Student: The target is a DUF2288 family protein from Oligoflexus: MSQNPELELRPKLAAEVDIAPWSALVRHFAFGRVYVVRPPWDILDAALALHRDDKAAVQEAMTQKRLEQPHDEEVQAWVTTNANFDVLVISPFVLIQVQNDRQT

The starting binder is this nanobody, numbered sequentially along its chain: QVQLQESGGGLVQAGGSLRLSCAASGTISSSDLMGWYRQAPGKEREFVATIGGVGLINYADSVKGRFTISRDNAKNTVYLQMNSLKPEDTAVYYCAVSLRSSLDALYWGQGTQVTVSS

Predicted structure:
């Protein structure tokens, strides 16, 4: 049995990350399933925690605002700009992270 | 197939409380997303609260601190405890389930009327 399953899972999840504008995400937000990943977490950190059902890691991340529902003010800005996001679905949740052009 | 039945709606004075229940028939797991949504006349349906796996609970800003969502997985039932009700909370409240298997696998209840008088 693998002693380091995160090394196998993380590349698989990374290959599933997509890019989408807010207009493609708004229906998921209206349903209450969108979560924003904030630094120092990247979208894969969140995806791994959710995939592993790691309740303690998720609760800590929410307390520290590394994983949270989008705030109304920033959603309004995203509607105006039709911002683009890294997106990863860990059903029934949709994870998003604001793109950083320096990182592409 | 999932069928949803809401109950607990009614008329209540401002400042009062109501508890909505939504019983699901069919196979529901603790990993499925369950939630409450509401629609006032002439407005779009809006998110109120959701509860999912791994302890993810979300509330609309307008209800935070006043409403509490919970679920009883043994009964396949989700609840919405509504305290400190305001006339602005008047709406038809819908229960919904989103299955983990697909984001497009959505099931909706028929709705229950909540009316908050001033």
């Amino acid at each position: 049995m693998s002693q380091n399953p995160e090394l196998e899972l993380r590349p698989k999840l990374a290959a599933e990350v997509d890019i989408a504008p807010w207009s493609a995400l708004v229906r998921h937000f209206a349903f209450g399933r969108v979560y924003v990943v904030r630094p120092p977490w990247d979208i894969l950190d969140a995806a791994l925690a959710l995939h592993r059902d790691d309740k303690a890691a998720v609760q800590e991340a929410m307390t520290q605002k590394r994983l949270e529902q989008p705030h109304d003010e920033e959603v309004q800005a995203w509607v105006t700009t039709n911002a683009n996001f890294d997106v990863l679905v860990i059903s029934p949740f949709v994870l998003i992270q604001v793109q950083n052009d320096r990182q592409t | 197939q999932v069928q949803l039945q809401e109950s607990g709606g009614g008329l209540v004075q401002a400042g009062g409380s109501l508890r909505l229940s939504c019983a699901a028939s069919g196979t529901i797991s603790s990993s499925d997303l369950m939630g409450w949504y509401r629609q006032a006349p002439g407005k779009e349906r809006e998110f109120v609260a959701t509860i999912g796996g791994v302890g993810l609970i979300n509330y609309a800003d307008s209800v935070k601190g006043r409403f509490t969502i919970s679920r009883d997985n043994a009964k396949n039932t989700v609840y919405l405890q509504m305290n400190s009700l305001k006339p602005e909370d008047t709406a038809v409240y819908y229960c919904a389930v989103s299955l983990r298997s697909s984001l497009d696998a959505l099931y909706w209840g028929q709705g229950t009327q909540v009316t908050v008088s001033s």

All structures and binding effects here come from computed models, not measurements.

In the first round, the starting design is the template. Its Val54, in CDR2, rests against target Asp53 and Val58. Does Val54→Glu impair binding?

Tutor: Yes, predicted binding is impaired, and no reliable binding arrangement emerges. A negative charge beside target Asp53 is probably unwelcome. The template stays unless a change improves on it.

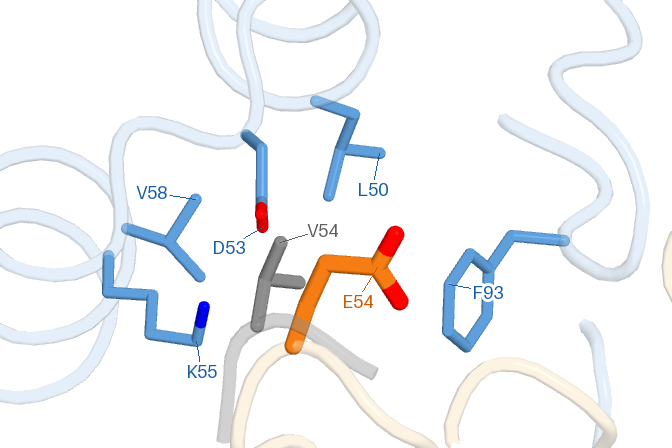
Val54→Glu near target Asp53, Lys55 and Val58, with the old side chain gray, the new one orange and target residues blue. These views use one predicted model apiece and draw its polar contacts as dashes; the text goes by what most predictions agree on, which may be fewer bonds.

Student: Assess whether Val54→Tyr, replacing that same valine, is likely to gain or lose affinity.

Tutor: It is likely to lose affinity, and the binder's placement is again uncertain. Tyrosine is uncharged, so its bulky ring may be the difficulty.

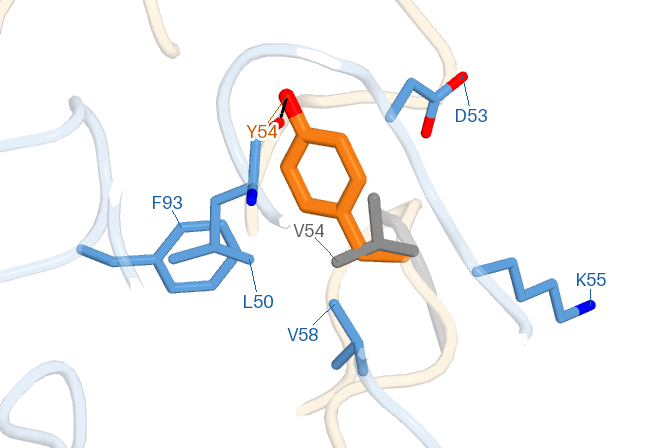
Val54→Tyr near target Asp53, Lys55 and Val58.

Student: Binder Leu56, also in CDR2, nestles among target Tyr35, Val58, Met62 and Phe93. Is the binder worse than the template after Leu56→Asn?

Tutor: Yes, it is predicted to bind far worse, with no dependable model of the complex. Those neighbors form a hydrophobic patch, where a polar amide would probably shed water with little in return.

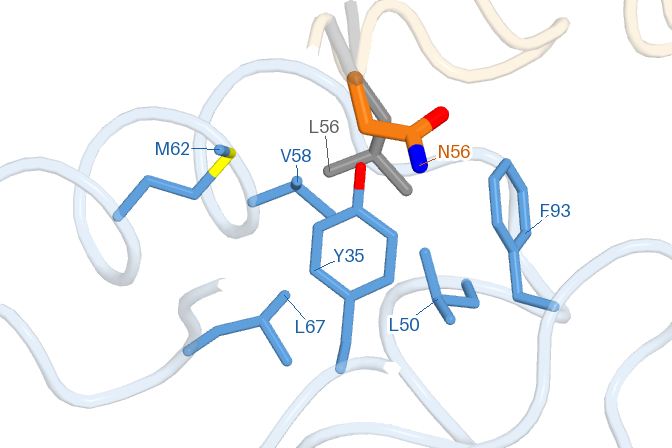
Leu56→Asn, laid onto the earlier pose, with target Tyr35, Val58, Met62 and Phe93.

Student: In CDR3, Leu103 touches target Arg33, Val89, Ser91 and Pro92. Does Leu103→Arg impair binding?

Tutor: Yes, severely, according to the prediction. The new contacts are unresolved, but a positive charge plausibly suits neither target Arg33 nor the nonpolar surface beside it.

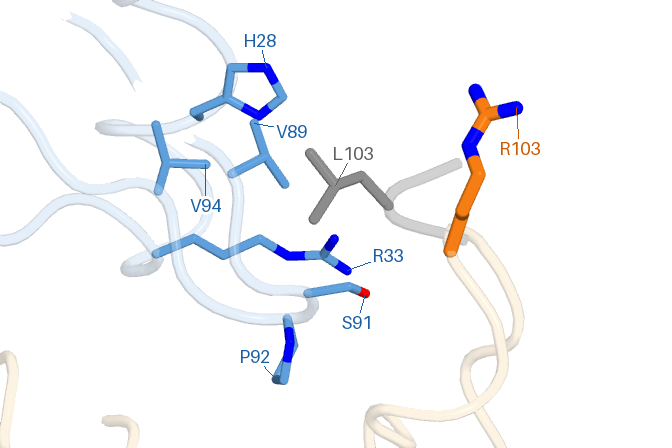
Leu103→Arg near target Arg33, Val89, Ser91 and Pro92.

Student: CDR3's Arg100 lies against target Pro92 and makes a backbone hydrogen bond to Ser91. Is Arg100→Lys likely to gain or lose affinity?

Tutor: It is likely to gain, and it becomes the template. Lysine keeps both contacts. Elsewhere, binder Phe47 reaches target Gln69, while binder Asn58 loses its hydrogen bond to target Gly32. These shifts don't clearly explain the gain.

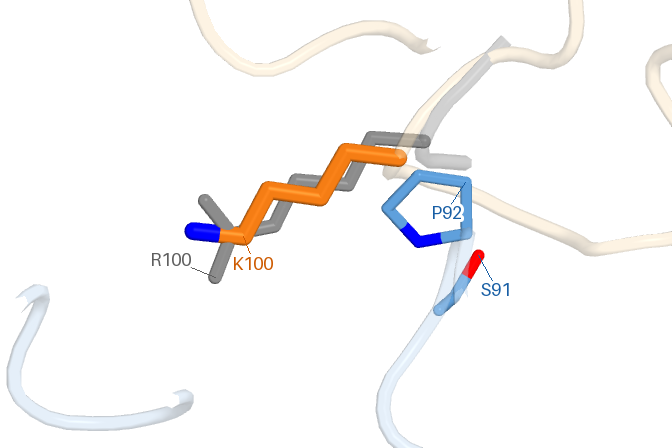
Arg100→Lys beside target Ser91 and Pro92.

Student: Binder Leu103 now touches target Val94 as well as its earlier partners. Is the binder worse after Leu103→Glu?

Tutor: Yes, it is expected to bind worse. Glutamate only grazes target Ser91, and contacts around target Phe31 and Gly32 rearrange. With both charges faring poorly, this site seems to prefer a hydrophobic side chain.

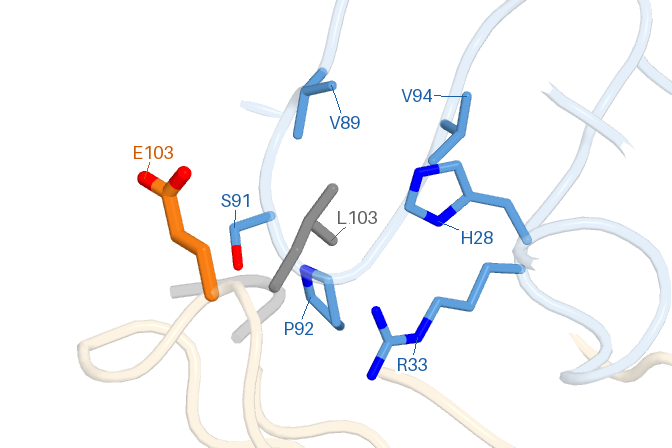
Leu103→Glu near target Arg33, Val89, Ser91 and Val94.

Student: Ala96, at the base of CDR3, sits against target Phe31. Does Ala96→Lys impair binding?

Tutor: Yes, computed binding is greatly impaired, and the binder finds no convincing position. In the template, binder Tyr37, Leu106 and Trp108 also surround that ring, probably leaving little room for a long, charged side chain.

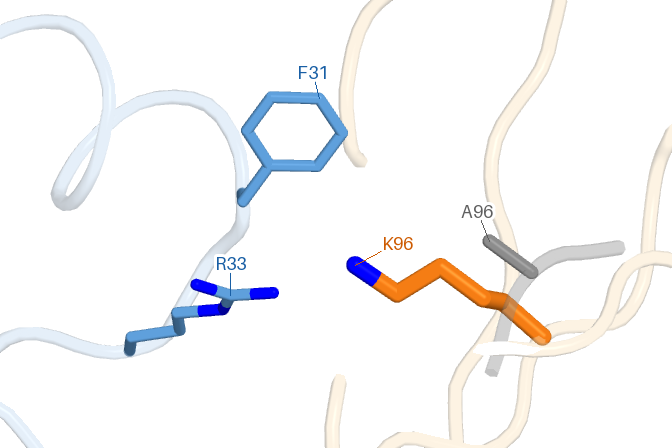
Ala96→Lys beside target Phe31 and Arg33.

Student: Return to binder Leu103, on the target patch around Arg33, Val89 and Pro92. Assess whether Leu103→Ile is likely to gain or lose affinity.

Tutor: It is likely to gain, so Ile103 joins the template. It touches target His28 and Arg33 and forms backbone hydrogen bonds to Arg33 and Ser91, while binder Thr50 bonds to target Gly32. Different branching may seat the loop better while keeping it hydrophobic.

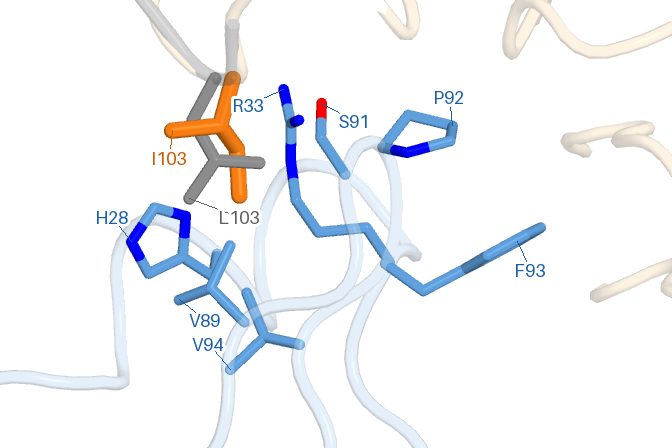
Leu103→Ile among target His28, Arg33, Ser91 and Pro92.

Student: CDR2's Ile57 only brushes target Tyr35. Is the binder worse after Ile57→Val?

Tutor: No, predicted binding is about the same, and the template keeps isoleucine. Valine makes a backbone hydrogen bond to target Tyr35, while binder Leu33 loses touch with target Arg33. This side chain seems to contribute little.

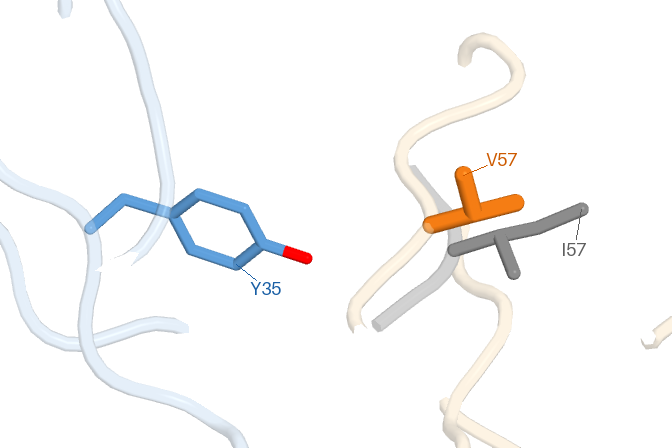
Ile57→Val beside target Tyr35.

Student: Binder Val54 now contacts target Asp53, Lys55 and Val58, with a backbone hydrogen bond to Gln59. Binder Lys100 still meets target Ser91 and Pro92. Does Val54→Gly/Lys100→Arg impair binding?

Tutor: Yes, predicted binding drops sharply, leaving no trustworthy structure. Glycine removes a nonpolar side chain and arginine undoes an earlier gain. Both may hurt, but this round cannot separate them.

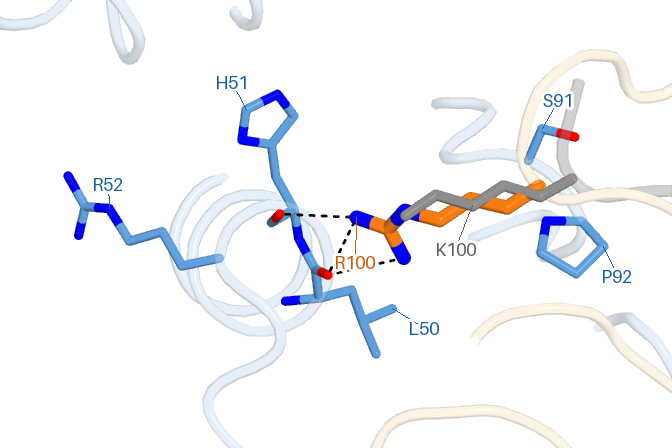
Lys100→Arg with target Leu50, His51, Arg52, Ser91 and Pro92.

Student: CDR2's Asn58 leans on target Gln69. Is Asn58→Val likely to gain or lose affinity?

Tutor: It is likely to lose. Valine still touches Gln69, so the contacts don't explain it. Its short, branched shape may simply fit poorly.

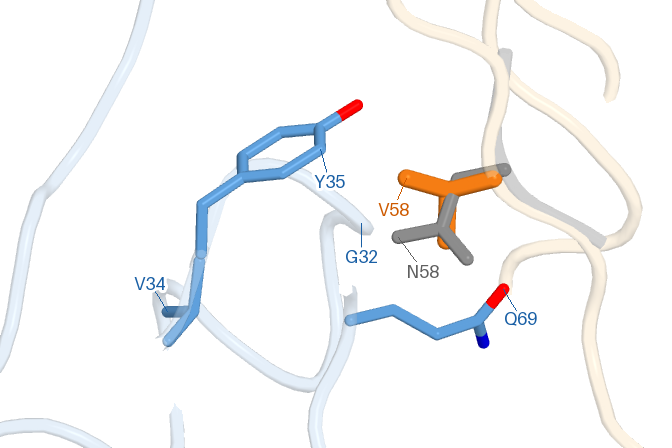
Asn58→Val near target Gly32, Val34, Tyr35 and Gln69.

Student: CDR3's Leu106 presses against target Phe31. Is the binder worse than the template after Leu106→Gly?

Tutor: Yes, modelled binding is worse. Glycine has no lasting target contact, and binder Val54 loses its bond to target Gln59. New CDR3 contacts with target Ser91 and Pro92 apparently cannot offset the lost packing around Phe31.

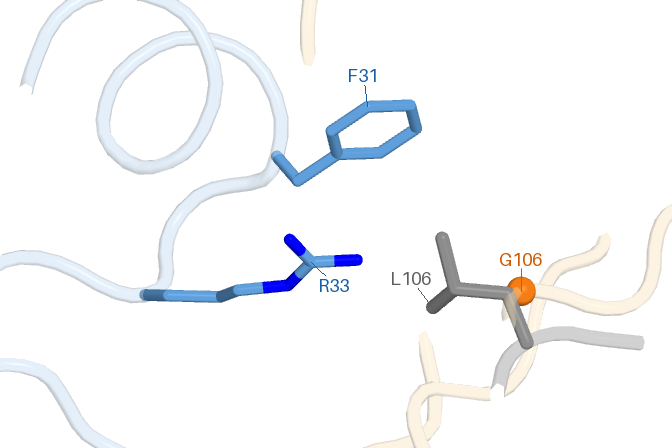
Leu106→Gly beside target Phe31 and Arg33.

Student: Binder Val54 lies against target Asp53, Lys55 and Val58, and binder Ile103 against target His28 and Arg33. Does Val54→Leu/Ile103→Phe impair binding?

Tutor: No, it improves predicted binding, and both changes enter the template. Leu54 keeps those neighbors, while Phe103 spans target His28, Arg33, Val89, Ser91, Pro92 and Val94. Backbone bonds to target Gln59 and Ser91 are lost, though binder Ser30 gains a hydrogen bond to target Asp53. Broader hydrophobic coverage may be the reason, but neither change can take the credit alone.

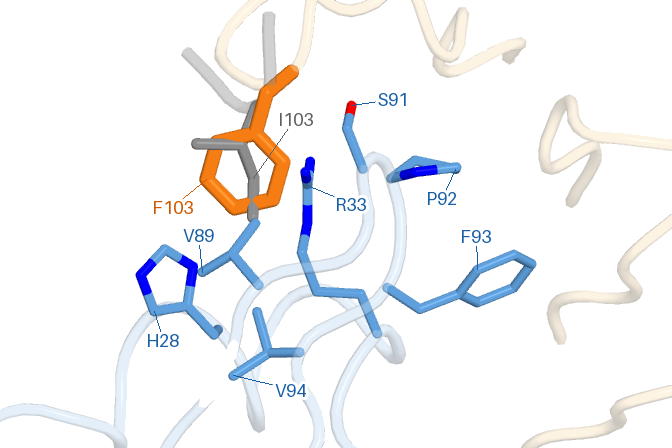
Ile103→Phe among target His28, Arg33, Val89, Pro92 and Val94.

Student: Binder Asn58 now hydrogen-bonds to target Gln69 and the backbone of Gly32 and Val34. Assess whether Asn58→Leu is likely to gain or lose affinity.

Tutor: It is likely to gain, and it is carried forward. Leucine gives up those bonds and lies against target Gly32, Tyr35 and Gln69. Among other shifts, binder Leu33 meets target Phe31 and binder Leu54 reaches target Leu50. Since valine fares worse here, albeit on an earlier template, leucine's reach probably matters along with its hydrophobicity.

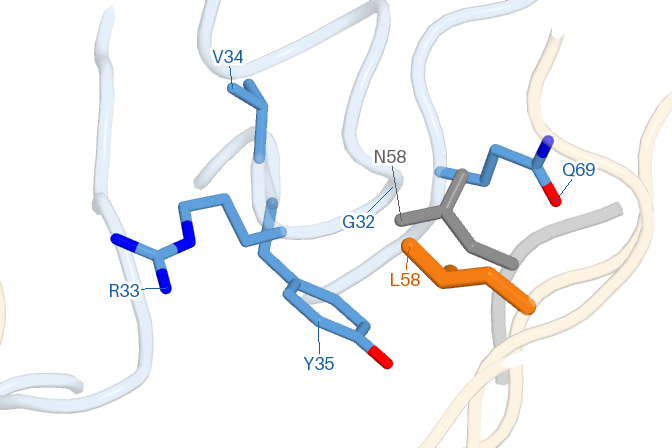
Asn58→Leu near target Gly32, Val34, Tyr35 and Gln69.

Student: CDR3's Ser98 touches target Phe31 and hydrogen-bonds to Arg33. Is the binder worse after Ser98→Arg?

Tutor: Yes, it is predicted to bind worse. The binder docks differently, with arginine contacting target Phe29, Gly32 and Gln69. It is probably too large for serine's place beside Phe31.

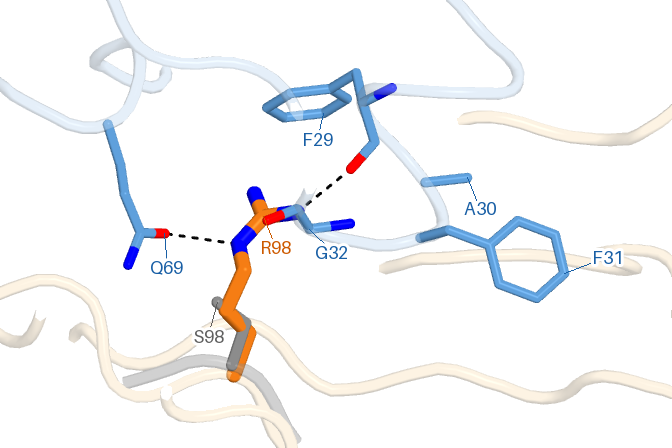
Ser98→Arg, with the old binder laid onto the new pose, near target Phe29, Phe31, Gly32 and Gln69.

Student: Binder Lys100 now forms a salt bridge with target Asp53, besides meeting Ser91 and Pro92. Does Lys100→Thr impair binding?

Tutor: Yes, the expected loss is large. Threonine keeps the Ser91 and Pro92 contacts but is short and neutral, which points to the missing salt bridge as the likely cause.

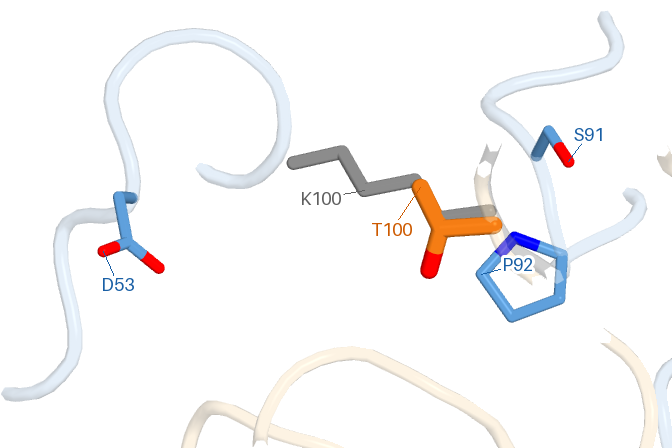
Lys100→Thr with target Asp53, Ser91 and Pro92.

Student: Binder Leu106 still flanks target Phe31. Is Leu106→Ser likely to gain or lose affinity?

Tutor: It is likely to lose. Serine touches the ring, but binder Lys100 loses its salt bridge and binder Gly55 its backbone bond to target Gln59. As with glycine, a small residue seems a poor substitute for leucine's nonpolar bulk.

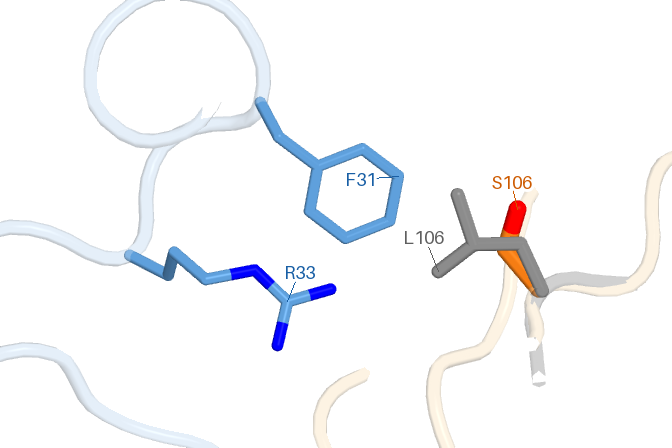
Leu106→Ser beside target Phe31 and Arg33.

Student: Binder Leu54 fits against target Leu50, Asp53, Lys55 and Val58, with a backbone bond to Gln59. Is the binder worse after Leu54→Gln?

Tutor: Yes, far worse in the prediction. Glutamine holds no consistent target contact, and the binder also loses its Lys100 salt bridge and Leu33's contact with target Phe31. An aliphatic side chain here may steady the wider interface.

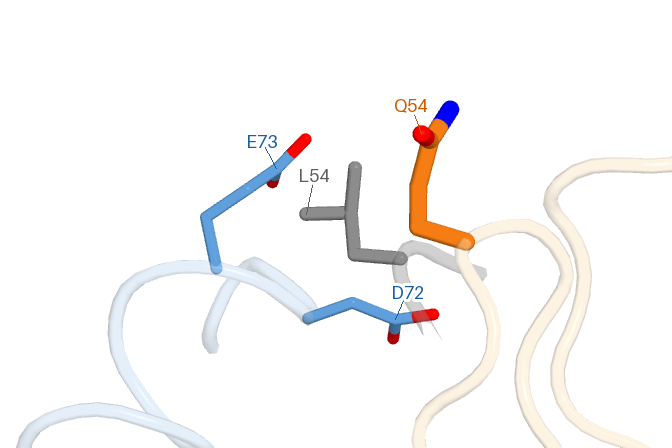
Leu54→Gln, with the old binder laid onto the new pose, and target Asp72 and Glu73.

Student: CDR2's Gly55 hydrogen-bonds through its backbone to target Gln59. Does Gly55→Gln impair binding?

Tutor: No, predicted binding is left about the same, and glycine stays. The bond persists, presumably because it needs no particular side chain.

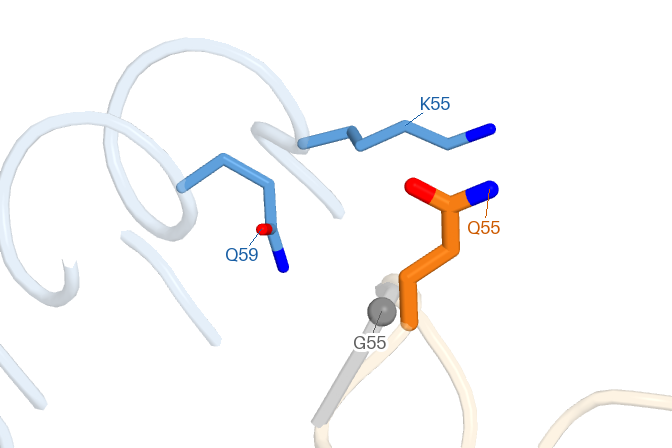
Gly55→Gln near target Lys55 and Gln59.

Student: Which design comes out best overall?

Tutor: The one carrying Val54→Leu/Asn58→Leu/Arg100→Lys/Leu103→Phe. It is predicted to bind far better than the start, and its interface is modelled with confidence.

Its sequence is: QVQLQESGGGLVQAGGSLRLSCAASGTISSSDLMGWYRQAPGKEREFVATIGGLGLILYADSVKGRFTISRDNAKNTVYLQMNSLKPEDTAVYYCAVSLKSSFDALYWGQGTQVTVSS

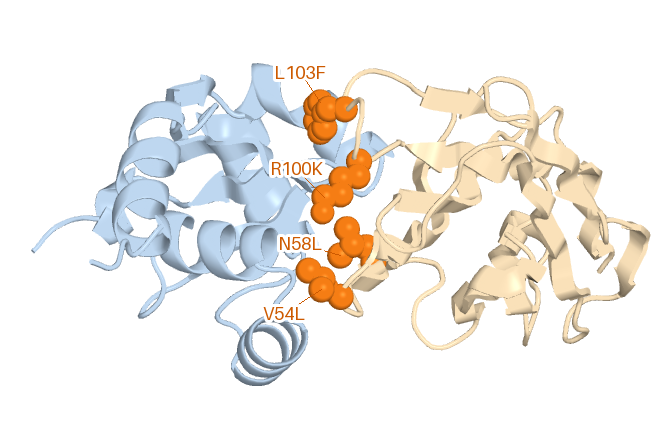
The final complex, with the target pale blue, the binder pale orange and side chains that differ from the start as orange spheres.

Student: What does this target want from a binder?

Tutor: The predictions favor a largely hydrophobic interface with carefully sized side chains. Target Phe31 is enclosed by binder Leu33, Tyr37, Phe47, Leu106 and Trp108, with small residues at 96 and 98 apparently leaving it room.

In CDR2, they favor an aliphatic residue at 54 against target Leu50 and Val58, leucine at 56 on the patch around target Met62 and Phe93, and leucine at 58 reaching target Tyr35. In CDR3, they favor a hydrophobic residue such as isoleucine or phenylalanine at 103, and lysine at 100, where it can pair with target Asp53. Binder positions 55 and 57 tolerate the changes tried.

They argue against long, charged side chains at binder positions 96 and 98, either charge at 103, polar replacements at 54 and 56, valine at 58, and shrinking Lys100 or Leu106.